# Side-chain substitutions in a minibinder against CcdB

The target site on the bacterial toxin CcdB poses a problem of mixed chemistry: a binder must cover exposed aromatic and aliphatic side chains while accommodating charged groups beside them. All structures and outcomes here are computed, and none has been confirmed by experiment.

Target sequence: MARFDVYANPGNHAATTPYLLDVQSDLLNGLDSRMVIPLRSLKHFPKVKLSTQLTPIFTIEGEKYLLETPKMGAIPLRVLKSHVTSLAQAQDQITAAMDFLFQGY

Starting binder: SSPLEEALNLLKYFIIEYAEESGYSKEQVEIFRKRAEKFIEEALKSKEPRSLFEYMQLMKAVVFGNN

The helical, 67-residue binder meets the target through its first helix, the start of its third, and the loop just before that. Every substitution is in the binder, and each candidate is made from and compared with the running best, initially the starting design.

## Arginine 50 to methionine, serine 51 to isoleucine, phenylalanine 53 to tyrosine

Under these substitutions, the predicted interface becomes much weaker. The original residues hold target Leu101, Phe102 and Tyr105 through packing and backbone hydrogen bonds. The candidate cannot be placed reliably, so its contacts are unknown.

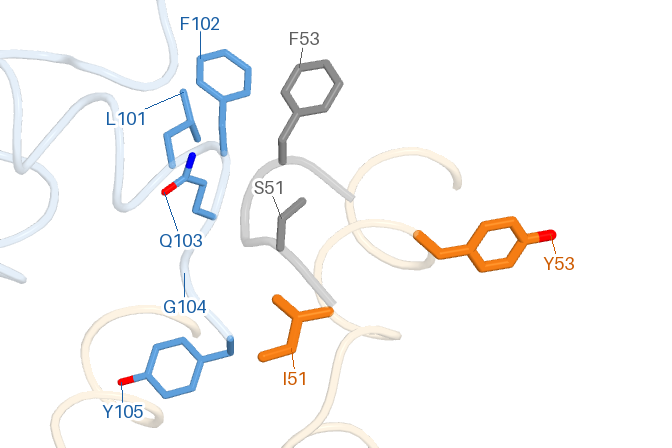
Phenylalanine 53 to tyrosine and serine 51 to isoleucine, overlaid on the earlier pose near target Leu101 and Phe102 (old side chains gray, new orange, target blue). Dashes in these pictures mark polar contacts in a single prediction; some don't hold up in repeat predictions, and the text doesn't count them.

## Glutamate 6 to aspartate, tyrosine 13 to phenylalanine

This pair helps predicted binding and is carried forward. Phe13 gives up a hydrogen bond to target Arg40, keeps Phe45 and Pro46, and adds Val48, suggesting that a nonpolar ring suits this patch. Asp6 still touches target Lys49 but loses the salt bridge, while binder Ser1 gains a hydrogen bond to that lysine.

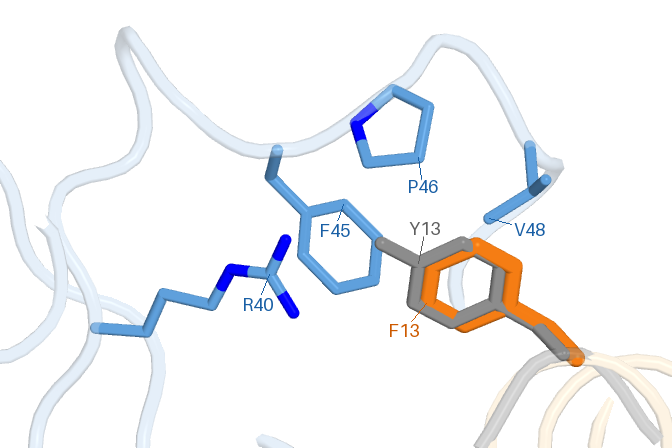
Tyrosine 13 to phenylalanine, with target Arg40, Phe45, Pro46 and Val48.

## Aspartate 6 to glutamate, leucine 11 to isoleucine, isoleucine 31 to leucine

These substitutions leave predicted potency about the same and are not kept. Glu6 restores the salt bridge to target Lys49, but binder Ser1 loses its hydrogen bond, possibly an even trade. Position 11 shifts from target Pro70 to Leu54; position 31 stays off the interface.

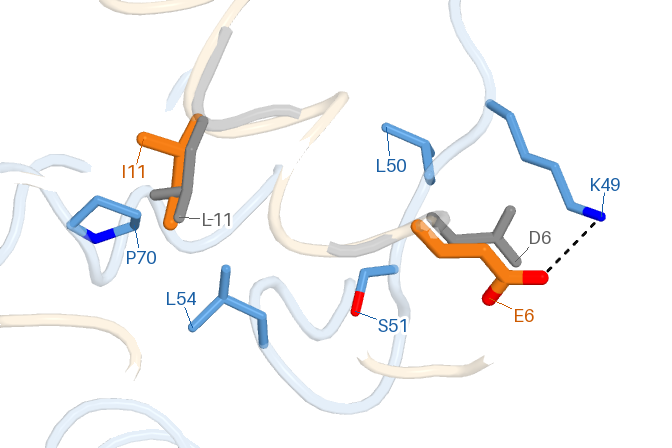
Aspartate 6 to glutamate and leucine 11 to isoleucine, with target Lys49, Leu54 and Pro70.

## Leucine 10 to serine, phenylalanine 13 to arginine, arginine 50 to lysine

Upon these changes, the complex is expected to form far less readily, and no dependable pose emerges. Leu10 and Phe13 both cover target Phe45 in the running best, so polar replacements plausibly strip that patch of its hydrophobic partners.

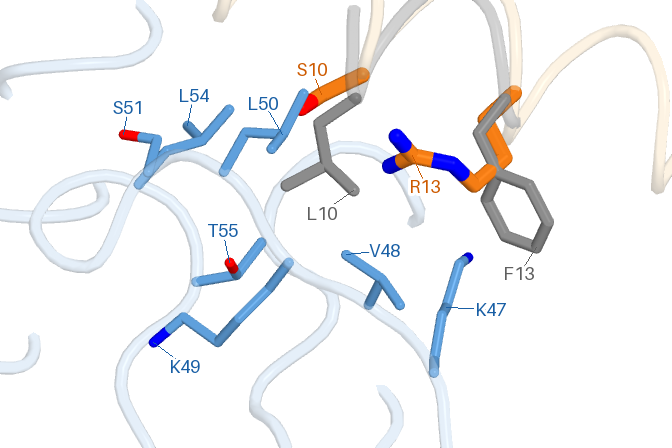
Leucine 10 to serine and phenylalanine 13 to arginine, near target Val48 and Thr55.

## Leucine 4 to alanine, leucine 11 to glycine, arginine 50 to isoleucine

With these substitutions, the predicted binder ranks below the running best. Ala4 still touches target Tyr105, but positions 4 and 50 both lose their hydrogen bonds to it. Gly11 loses target Pro70, and glycine may also loosen the helix.

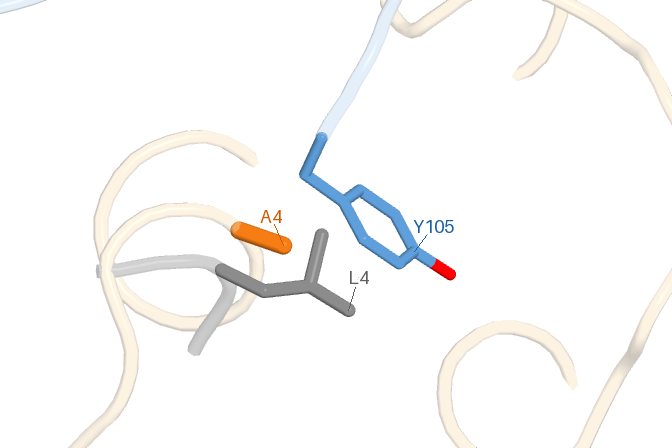
Leucine 4 to alanine, with target Tyr105.

## Serine 1 to threonine, leucine 4 to glycine, glutamate 17 to tyrosine

The modelled interface weakens greatly, leaving the binder's position uncertain. Tyrosine cannot reproduce Glu17's salt bridges to target Arg40 and Lys71, and glycine has no side chain to lay against target Tyr105. Either loss could contribute.

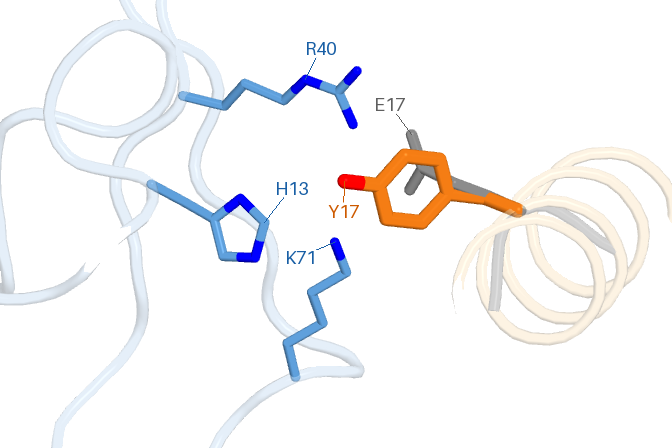
Glutamate 17 to tyrosine, overlaid on the earlier pose near target Arg40 and Lys71.

## Leucine 11 to isoleucine, arginine 50 to lysine, alanine 61 to lysine

This set helps predicted binding and joins the running best. Position 11 trades packing on target Pro70 for glancing contact with Leu54 and Pro70, Lys50 preserves the backbone hydrogen bond to target Tyr105, and position 61 remains off the interface. These contacts do not explain the gain.

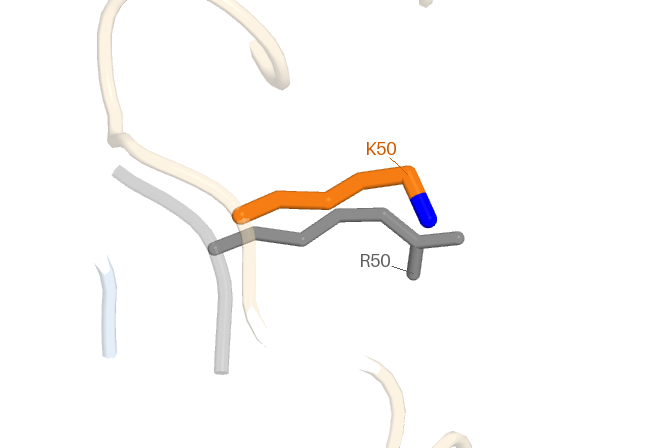
Arginine 50 to lysine, with no target residue near enough to draw.

## Glutamate 17 to aspartate, glutamate 48 to isoleucine

This pair renders the binder far less potent in the prediction. Asp17 keeps the salt bridge to target Arg40 but loses Lys71, suggesting that reach matters as well as charge. Position 48 also loses a faint contact with target Tyr105.

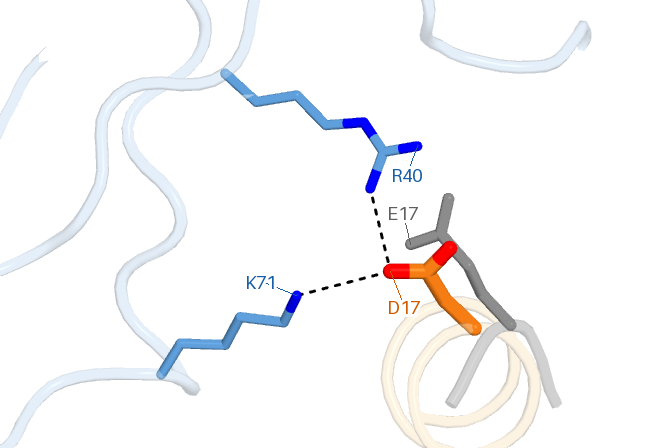
Glutamate 17 to aspartate, with target Arg40 and Lys71.

## Leucine 10 to methionine, glutamate 42 to aspartate, tyrosine 55 to aspartate

Upon these substitutions, the complex is predicted to form more readily, and all are kept. Position 10 moves from target Val48 and Thr55 to Phe45 and Leu50, perhaps aided by methionine's flexibility. Position 55, previously uninvolved, now touches and hydrogen-bonds to target Tyr105, while position 42 stays clear. Binder Ala7 also gains target Leu54 and Phe100. No single substitution can be credited.

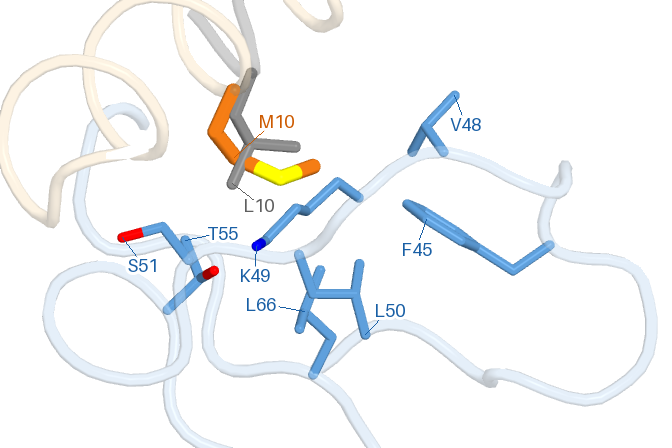
Leucine 10 to methionine, with target Phe45, Val48, Leu50 and Thr55.

## Serine 1 to lysine, leucine 4 to methionine, glutamate 17 to phenylalanine

This candidate ranks far below the running best in predicted binding and has no trustworthy pose. Phenylalanine removes the charge that pairs with target Arg40 and Lys71, while Lys1 could repel target Lys49, serine's hydrogen-bond partner.

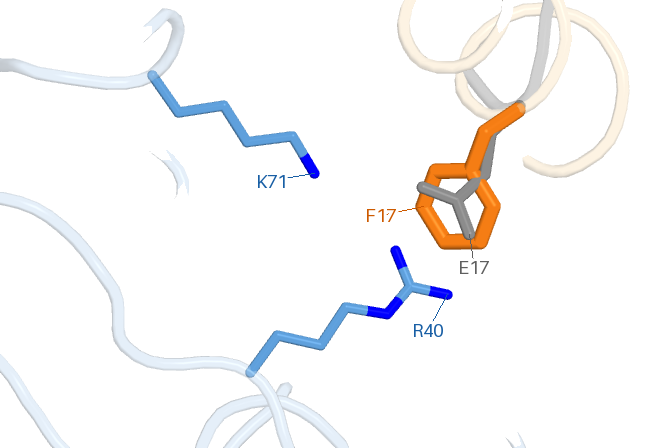
Glutamate 17 to phenylalanine, overlaid on the earlier pose near target Arg40 and Lys71.

## Serine 1 to glycine, glutamate 17 to glutamine, leucine 52 to glutamate

The computed interface becomes much weaker, with no reliable arrangement. Glutamine keeps Glu17's length but lacks its charge. Glu52 would bring a carboxylate to where leucine packs against target Phe100, Leu101 and Tyr105, probably a costly burial.

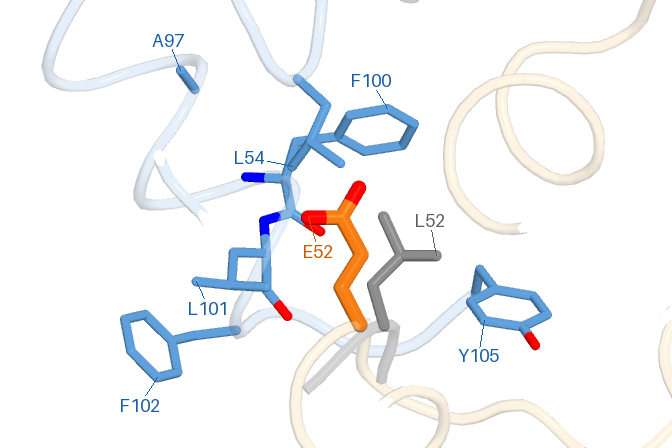
Leucine 52 to glutamate, overlaid on the earlier pose near target Phe100, Leu101 and Tyr105.

## Proline 3 to tyrosine, aspartate 6 to glutamate, phenylalanine 53 to leucine

These substitutions severely hinder predicted binding. Tyr3 leans on target Gln53, which proline only grazes, and Leu53 retains phenylalanine's partners. Asp6 contacts target Lys49 and Ser51 in the running best, whereas Glu6 contacts neither. Glutamate reaches Lys49 in earlier designs, so this loss probably depends on the accompanying changes.

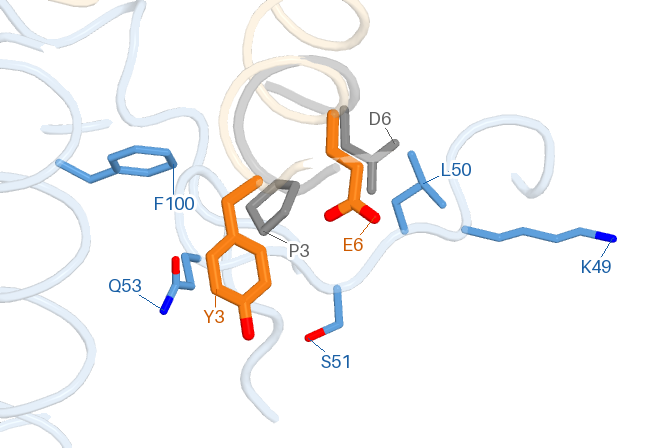
Aspartate 6 to glutamate and proline 3 to tyrosine, with target Lys49, Ser51 and Gln53.

## Leucine 52 to arginine, phenylalanine 53 to leucine

This pair makes the modelled binder far less potent. Both backbone hydrogen bonds to target Leu101 survive, but position 52 loses target Tyr105 and position 53 stops packing against Leu101. Binder Ser1 and Asp6 also lose contacts with target Lys49. Backbone bonding alone appears insufficient.

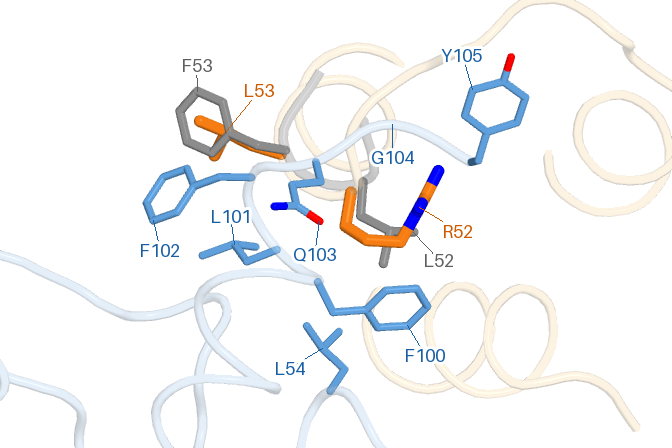
Leucine 52 to arginine and phenylalanine 53 to leucine, with target Phe100, Leu101, Phe102 and Tyr105.

## Leucine 4 to isoleucine, alanine 7 to asparagine, glutamate 17 to alanine

Upon these changes, the complex is expected to form far less readily, and its geometry is unresolved. Alanine cannot form Glu17's salt bridges, and the larger, polar Asn7 may fit poorly where Ala7 meets target Leu54 and Phe100.

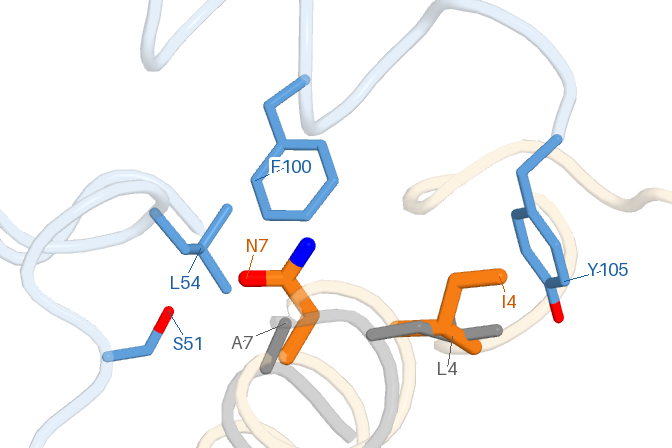
Alanine 7 to asparagine and leucine 4 to isoleucine, overlaid on the earlier pose near target Leu54, Phe100 and Tyr105.

## Phenylalanine 13 to methionine, phenylalanine 14 to isoleucine, lysine 50 to glutamate

With these substitutions, predicted binding falls far below the running best. Met13 loses target Phe45 and Pro46, and Ile14 loses target Thr55 and Glu68, suggesting that broad rings cover this surface better. Glu50 keeps its backbone bond to target Tyr105, but binder Ser1 and Asp6 release target Lys49.

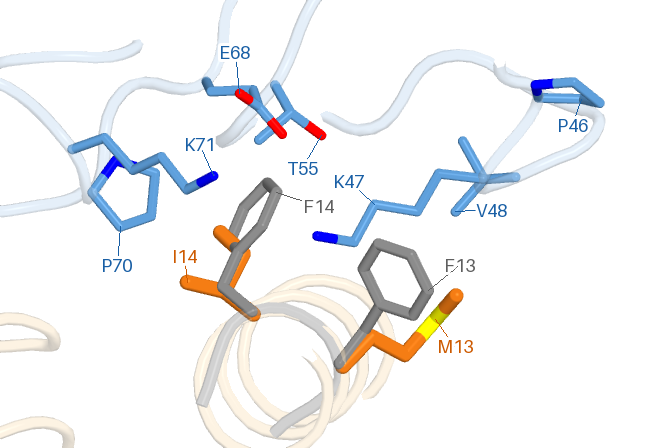
Phenylalanine 14 to isoleucine and phenylalanine 13 to methionine, with target Pro46, Val48, Pro70 and Lys71.

## Phenylalanine 13 to tyrosine, leucine 52 to asparagine

Under this pair, the predicted interface becomes much weaker. Tyr13 loses target Val48. Asn52 hydrogen-bonds to the backbone of target Phe100 but stops packing against Phe100 and Tyr105, and binder Lys50 and Asp55 lose their bonds to Tyr105. The new polar bond seems poor compensation.

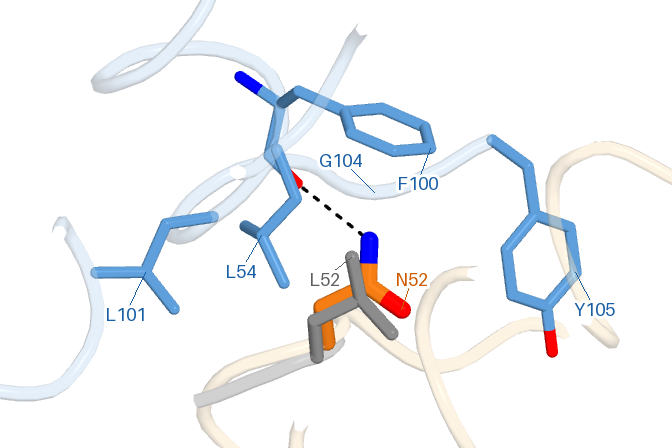
Leucine 52 to asparagine, with target Phe100, Leu101 and Tyr105.

## What CcdB wants from a binder

The best design carries Asp6, Met10, Ile11, Phe13, Asp42, Lys50, Asp55 and Lys61. Its modelled interface is confident, and its predicted binding far exceeds the start's.

Final binder: SSPLEDALNMIKFFIIEYAEESGYSKEQVEIFRKRAEKFIEDALKSKEPKSLFEDMQLMKKVVFGNN

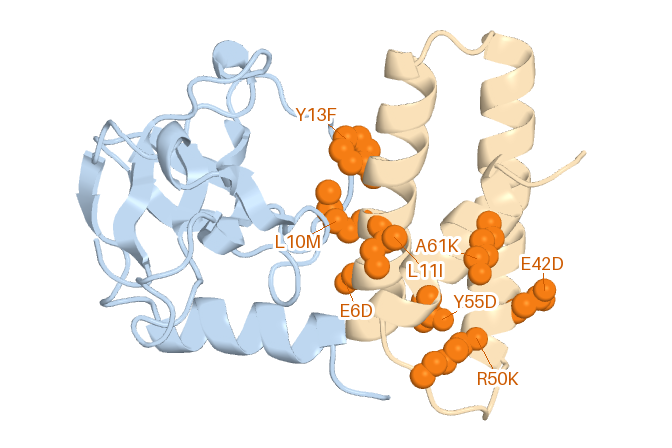
The final complex, with the target pale blue, the binder pale orange and substituted side chains as orange spheres.

Because substitutions come in groups, preferences at single positions remain inferences. Along the binder's first helix, the predictions favor methionine at 10 and phenylalanine at 13 over the target's Phe45 patch, another phenylalanine at 14 beside target Pro70, and a small residue at 7. Glutamate at 17 has the charge and length to bridge target Arg40 and Lys71, while Ser1 and Asp6 engage target Lys49.

At the target's C-terminus, the predictions favor binder Leu52 and Phe53, which combine hydrophobic packing with backbone bonds to target Leu101, supported by binder Leu4, Lys50 and Asp55 around target Tyr105. They disfavor shortening or neutralizing Glu17, placing polar or charged side chains at 52, and removing the aromatic rings at 13, 14 and 53.